# Side-chain replacements in a minibinder against a Pseudomonas antitoxin

The target is an antitoxin Xre/MbcA/ParS toxin-binding domain-containing protein from Pseudomonas aeruginosa: MGNYQSQLASRLGLHADATDLEIHAYLAAGLPIAQLRRLINDHSLDDEACDVISPGLRLKFLLCSEAISSSGATRPLRLSAEESNRLARIVHVLIVAESLFGCRDKAKRWLLKPMRRFSGSAPIALLSTQIGAGLVEELLVQLADGLVL

The starting binder has 94 residues: DDELDELEELAKEFNNINPSDDPEAFKEAYKEIQRLGIRLVKKFRRILKEAKETEDEEEREEIKERVKEEVDKLADIIEEVHERYEEYQEEEQQ

This is the structural model for those sequences.
């Protein structure tokens, strides 16, 4: 609950002391895209991550851009609940991988690297489903155990 | 705007595709809508950037108002097709 929950909440645009129930309600309501600009801008998400979350996500981000909003054409767009859940899975895996590899850049590269164990898919591609996310988490646990050895 | 009219036509075609009958055509039509929508937003950004350099305030405001109308239409279209695509994805996972 402690450090993991604080990191997840913060990256999703909540304050760091959000409870599990508050995070759930936030995801169920759909994440407001304006709150996600930091997550996008710090290179945690690129076009490939957007494609995993939703094929329409990049257009939603562009519609909410500063250049469009400054025209007075403000449209408060949200992710759907499903898009929000997929994003939360990606952020969760990034937090775990960053802790394991000690480096955000390594964690991001690992998440994007095609692997034979996933039939040529990168771990990020598996995060589109709950079962795929479980496979990625199992691999991270195995890597952490091997690092102990 | 010719591209916004094209987007509306693509959305009509998308809405007429039954994803049970032709899932690949349904997915490809959705992707085409996204590609054209991205092109439109980039065009709107360029128009707004050029409008900032226009010294005639009345002309500048007319441009902003027209872009606002087109952005609103685009957003309505995108929200509608997105809802339909999400329904398809939920059915695929059941």
């Amino acid at each position: 609950m402690g450090n993991y929950q604080s990191q997840l909440a913060s990256r999703l645009g909540l304050h760091a002391d959000a409870t599990d129930l508050e995070i759930h309600a936030y995801l169920a309501a759909g994440l407001p895209i304006a709150q996600l600009r930091r997550l996008i801008n710090d290179h945690s998400l690129d076009d490939e991550a957007c494609d995993v979350i939703s094929p329409g996500l990049r257009l939603k981000f562009l519609l909410c851009s500063e250049a469009i909003s400054s025209s007075g054409a403000t449209r408060p767009l949200r992710l759907s609940a499903e898009e929000s859940n997929r994003l939360a899975r990606i952020v969760h895996v990034l937090i775990v991988a960053e802790s394991l590899f000690g480096c955000r850049d390594k964690a991001k590269r690992w998440l994007l690297k095609p692997m034979r164990r996933f039939s040529g898919s990168a771990p990020i591609a598996l995060l589109s489903t709950q079962i795929g996310a479980g496979l990625v988490e199992e691999l991270l646990v195995q890597l952490a155990d091997g690092l102990v050895l | 705007d010719d591209e916004l009219d094209e987007l509306e036509e693509l959305a009509k075609e998308f809405n007429n595709i039954n994803p049970s009958d032709d899932p690949e055509a349904f997915k490809e039509a959705y992707k085409e809508i996204q590609r054209l929508g991205i092109r439109l937003v980039k065009k709107f950004r360029r128009i707004l950037k050029e409008a900032k350099e226009t010294e005639d305030e009345e002309e500048r405001e007319e441009i902003k108002e027209r872009v606002k109308e087109e952005v609103d239409k685009l957003a309505d279209i995108i929200e509608e097709v997105h809802e339909r695509y999400e329904e398809y994805q939920e059915e695929e996972q059941q």

The binder's second and third helices cover a largely helical site. The target offers a hydrophobic patch of Leu59, Leu62, Leu63 and Ile68, bordered by Pro55 and Gly56, the small residues from Ser70 to Ala73, and the basic Arg58, Lys60 and Arg75.

All structures and effects on binding here come from computation, with no experimental measurement behind them. Each variant is built on, and compared with, the best design so far.

## The third helix near target Arg75

Asp72Trp/Ile78His is predicted to leave binding about unchanged. Trp72 gives up the aspartate's salt bridge and backbone hydrogen bond to target Arg75, but packs against that arginine and hydrogen-bonds to the target's Thr74 backbone. His78 retains contact with target Leu59 and adds a hydrogen bond to the Gly56 backbone. Gains and losses may cancel, and the starting design stays.

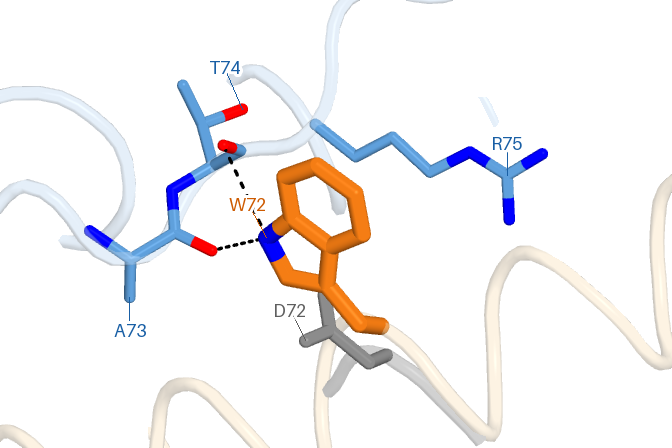
Asp72Trp beside target Ala73, Thr74 and Arg75, with the old side chain gray, the new one orange and target residues blue. In every panel, a dashed line is a polar contact in that particular model; the description keeps to bonds found in a majority of the models.

Asn18Asp/Ala75Met is predicted to strengthen binding. Binder position 18 lies in a loop, without steady target contact before or after. Ala75 touches only target Arg75, whereas the longer, flexible methionine also reaches Leu63. That extra hydrophobic packing is the likelier cause, and both replacements are carried forward.

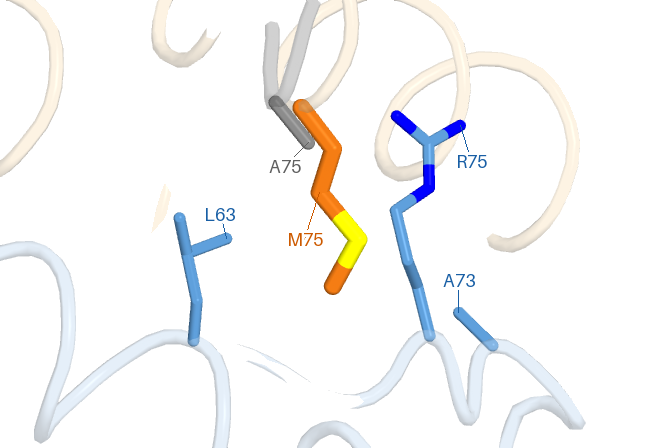
Ala75Met with target Leu63, Ala73 and Arg75.

## The second helix and the hydrophobic patch

Ile38Trp/Val71Tyr brings a large predicted loss, and no reliable complex emerges. The binder's Ile38 normally rests on target Arg58, Leu59 and Leu62, and its Val71 on target Ile68 and Ala73. One or both aromatic rings are probably too bulky for these positions.

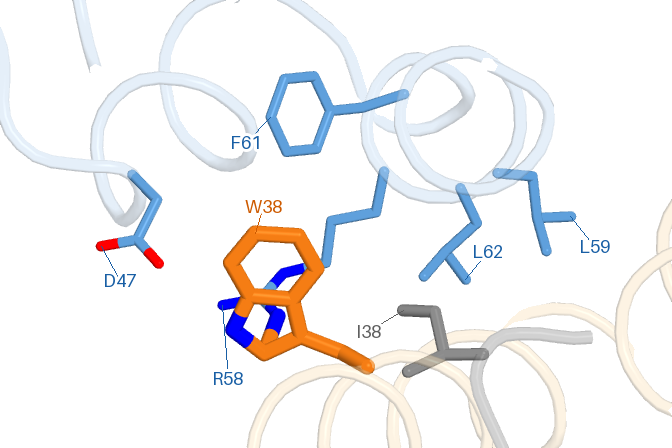
Ile38Trp with target Asp47, Arg58, Leu59, Phe61 and Leu62.

Tyr30Thr/Gly37Trp is predicted to weaken binding severely, leaving the binder's placement uncertain. Tyr30 packs against target Pro55, while Gly37 just grazes target Leu59. Tryptophan may not fit where glycine lets the helix approach, though losing the tyrosine could also matter.

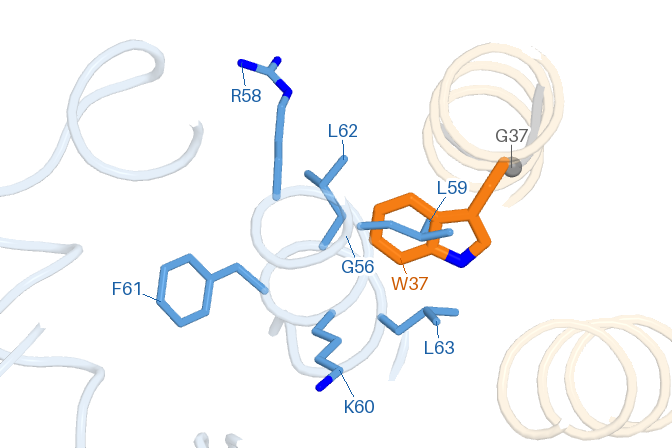
Gly37Trp, overlaid on the earlier design's pose, with target Gly56 and Arg58 through Leu63.

## The third helix along target Ser71 to Arg75

Asp76Tyr/Glu79Tyr comes out behind in the prediction. Both original carboxylates form salt bridges with target Arg75. Tyr79 still packs against it and Tyr76 brushes it, but neutral rings apparently cannot make up for the lost charge pairing.

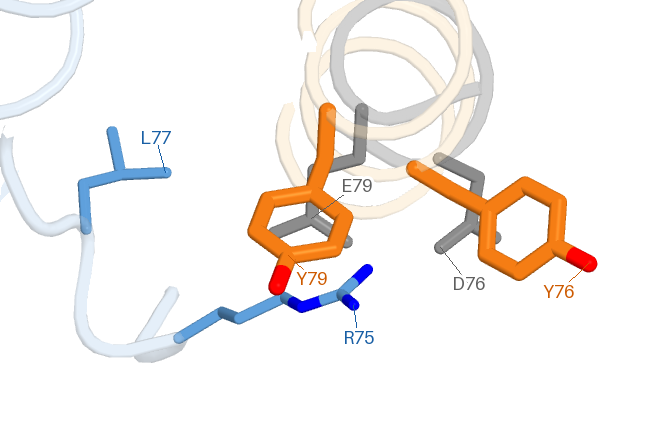
Asp76Tyr and Glu79Tyr with target Arg75 and Leu77.

Val67Ile/Lys68Asn is predicted to be tolerated, without a gain, so it is not kept. Ile67 loses valine's contact with target Ser71. Asn68 no longer reaches target Ala73, but its amide hydrogen-bonds to Ser71, backbone included, which may compensate.

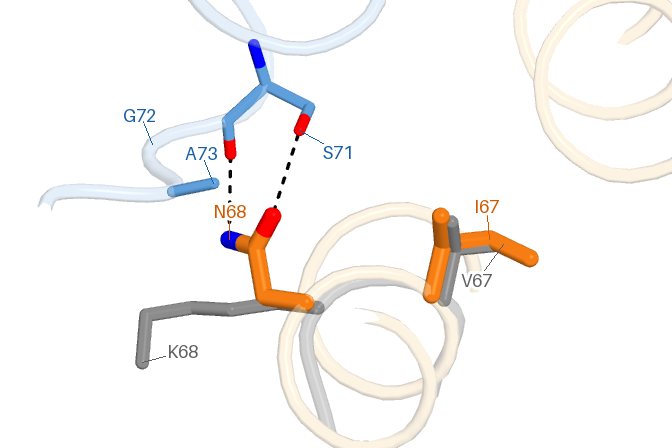
Val67Ile and Lys68Asn with target Ser71, Gly72 and Ala73.

Lys68Leu/Met75Ala is predicted to bind more weakly. Leu68 keeps target Ser71 and Gly72 but misses Ala73, and returning to alanine at binder position 75 removes its packing on target Leu63. This fits a useful role for methionine, without isolating it.

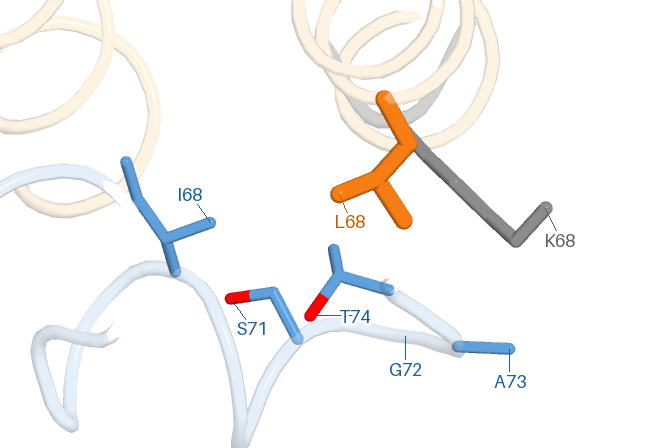
Lys68Leu with target Ile68 and Ser71 through Thr74.

## Around target Gly56 and the leucines

Gln34Ile/Val41Ala makes little predicted difference and is set aside. Ile34 sits on target Gly56, as glutamine does. Ala41 keeps target Leu62 but loses Leu63 and Ile68. New contacts from binder Lys42 to target Leu62 and binder Lys49 to target Ala67 may offset that.

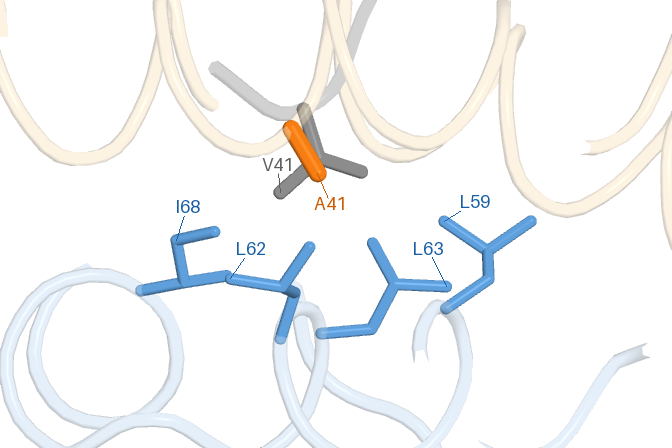
Val41Ala with target Leu59, Leu62, Leu63 and Ile68.

Gln34Leu/Leu74Pro is predicted to be very damaging, with no trustworthy binding arrangement. Gln34 normally contacts target Gly56, and Leu74 target Leu63. Proline is the stronger suspect: it lacks the backbone NH that a helix needs, and position 34 has already accepted a hydrophobic side chain.

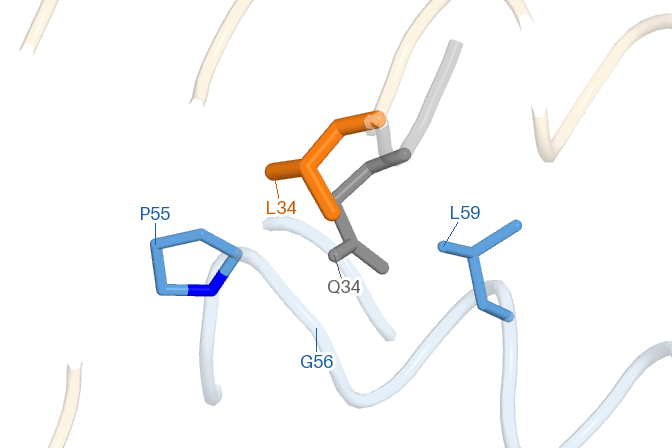
Gln34Leu with target Pro55, Gly56 and Leu59.

Val41Ala/Met75Leu comes out level in the prediction and is not adopted. Ala41 again loses target Ile68, though here it keeps Leu62 and Leu63. Leu75 preserves methionine's contacts with target Leu63 and Arg75 and adds Leu77, suggesting that another sizeable aliphatic side chain can do the job.

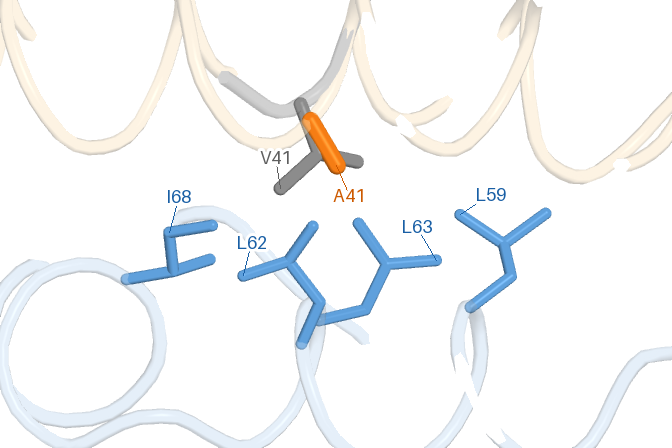
Val41Ala, paired here with Met75Leu, near target Leu59, Leu62, Leu63 and Ile68.

## The charged rim

Gln34Lys/His82Tyr gives a predicted loss. Lys34 trades packing on target Gly56 for a salt bridge with Asp51. Tyr82 lies against target Pro55, Gly56 and Leu59, abandoning histidine's hydrogen bond to Lys60. Binder Ile38 also loses target Leu59, so the new contacts may come at the expense of the central fit.

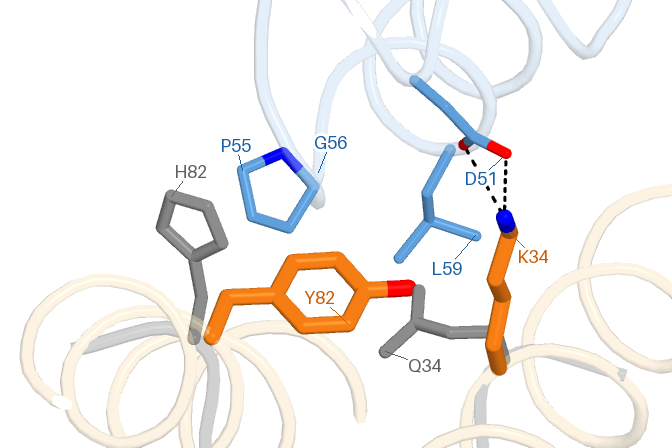
Gln34Lys and His82Tyr, with the old binder overlaid on the new pose, near target Asp51, Pro55, Gly56 and Leu59.

Asp72Gln/Met75Glu is predicted to weaken binding. Gln72 loses the backbone hydrogen bond with target Arg75 and only skims Ala73. Glu75 forms a salt bridge with that arginine and hydrogen-bonds to its backbone, but binder positions 74 and 75 both lose target Leu63. Extra charge pairing seems a poor exchange for this hydrophobic cover.

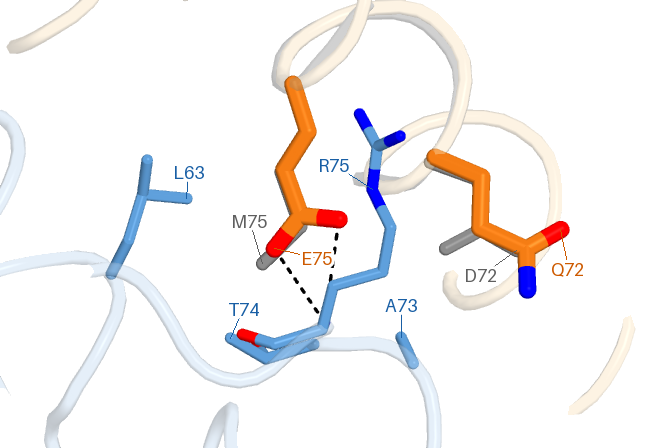
Asp72Gln and Met75Glu with target Leu63, Ala73, Thr74 and Arg75.

Gly37Tyr/Glu79Ile falls far behind in the prediction, with no dependable docking. Isoleucine cannot maintain Glu79's salt bridge to target Arg75, and another large ring replaces the glycine beside target Leu59. Crowding at position 37 would explain both this result and the tryptophan one, although neither isolates it.

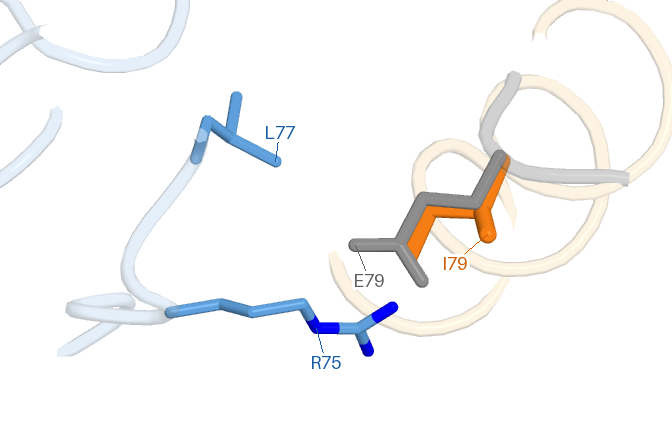
Glu79Ile, overlaid on the earlier design's pose, with target Arg75 and Leu77.

## The second helix beside target Arg58

Lys42Gln/Glu53Lys has no appreciable predicted effect and is not retained. Gln42 removes a positive charge near target Arg58 and packs on Leu62, while binder position 53 has no steady target contact either way. Relieving that repulsion does not appear sufficient here.

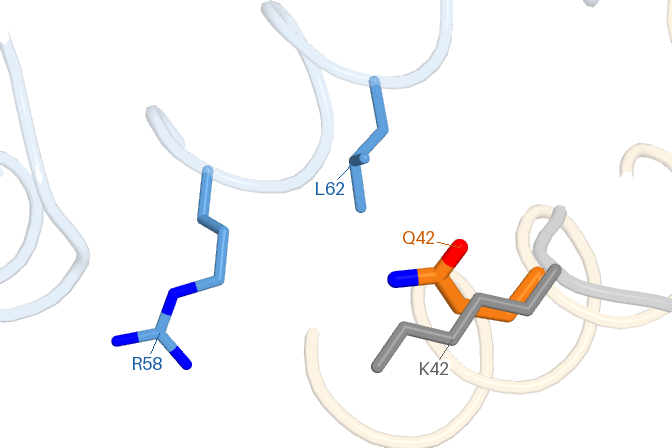
Lys42Gln with target Arg58 and Leu62.

Ile38Arg/Lys68Gln is predicted to be damaging. Arg38 touches the same target residues as isoleucine, Arg58, Leu59 and Leu62, but brings positive charge to a greasy surface beside another arginine. Gln68 loses the lysine's packing along target Ser71 to Ala73. Either change could be responsible.

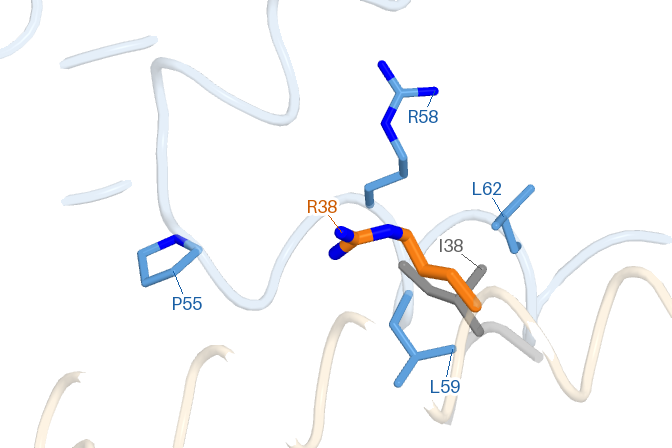
Ile38Arg with target Pro55, Arg58, Leu59 and Leu62.

Lys42Glu/Arg45Ile is predicted to bind more tightly, and both replacements are kept. Glu42 removes the like-charge pairing with target Arg58, though it forms no salt bridge and only grazes Leu62. Ile45 packs on target Ala67 as well as the Ile68 that arginine touches. A better hydrophobic match, less positive charge, or both may account for the gain.

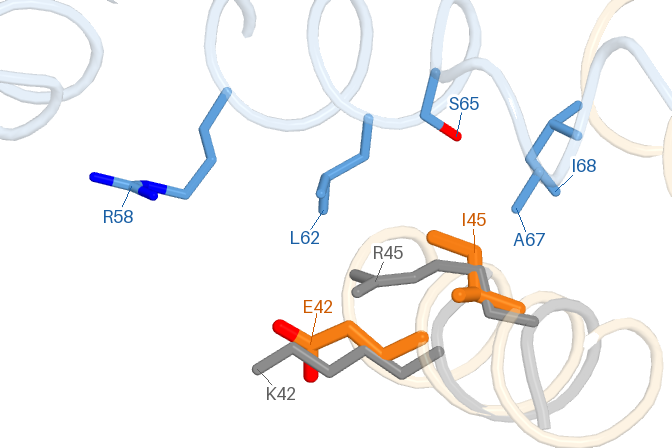
Lys42Glu and Arg45Ile with target Arg58, Leu62, Ser65, Ala67 and Ile68.

## The ends of the interface

Leu48Trp/Gln89Glu comes out ahead in the prediction and becomes the best design so far. Leu48 packs on target Ile68 and Ser71; tryptophan instead covers Ser70 and Ser71 and hydrogen-bonds to Ser70. At the opposite end, Glu89 forms a salt bridge with target Arg86, where glutamine has no steady contact. Both plausibly help, even though binder Asp72 loses its salt bridge to target Arg75.

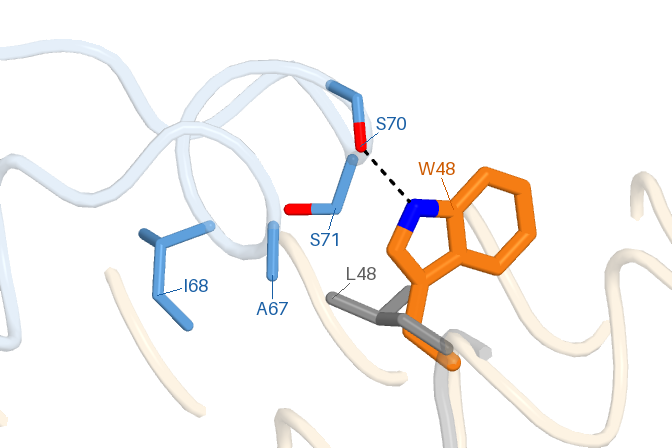
Leu48Trp with target Ala67, Ile68, Ser70 and Ser71.

Ile45Leu/Glu90Leu produces a large predicted loss. Leu45 keeps isoleucine's contacts with target Ala67 and Ile68, while Leu90 loses glutamate's marginal contact with target Ala81. Nearby, binder His82 and Glu86 disengage from target Lys60, including Glu86's salt bridge. That end of the helix may loosen, but the contacts do not clearly explain so large a drop.

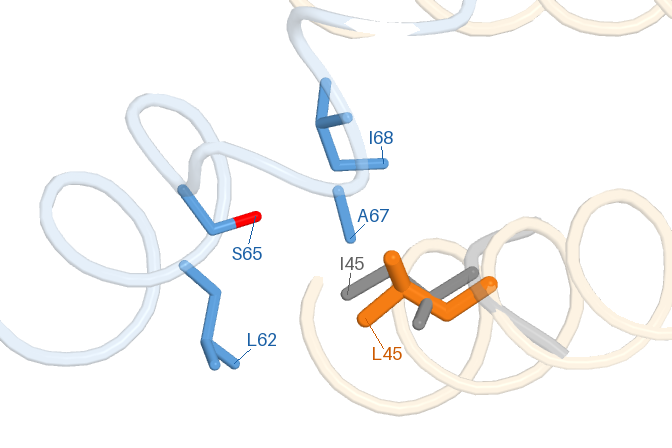
Ile45Leu with target Leu62, Ser65, Ala67 and Ile68.

## What the target wants

The best design overall carries Asn18Asp/Lys42Glu/Arg45Ile/Leu48Trp/Ala75Met/Gln89Glu. It has a confidently modelled interface and is predicted to bind much more tightly than the starting design.

Its sequence is: DDELDELEELAKEFNNIDPSDDPEAFKEAYKEIQRLGIRLVEKFIRIWKEAKETEDEEEREEIKERVKEEVDKLMDIIEEVHERYEEYEEEEQQ

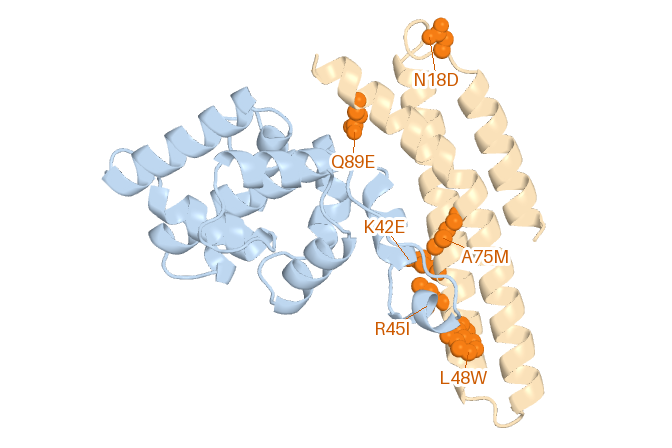
The final complex, with the target pale blue, the binder pale orange and side chains that differ from the start as orange spheres.

The predictions favor aliphatic cover over target Leu59, Leu62, Leu63 and Ile68, supplied by binder Ile38, Val41, Ile45, Val71, Leu74, Met75 and Ile78. Position 75 seems to need a hydrophobic side chain long enough to reach target Leu63, such as methionine or leucine. Binder positions 34, 41 and 78 allow some variation.

Around that core, they favor acidic partners for basic target residues: binder Asp76 and Glu79 for Arg75, Glu86 for Lys60, and Glu89 for Arg86. Binder His82 also rests on target Lys60, Tyr30 covers target Pro55, and Trp48 offers the target serines a broad ring with a hydrogen-bond donor.

Since every variant combines replacements, individual effects remain inferences. With that caveat, the predictions argue against bulky rings at binder positions 37, 38 and 71, charge at 38 or 75, proline within the third helix, and removing the carboxylates at 76 and 79.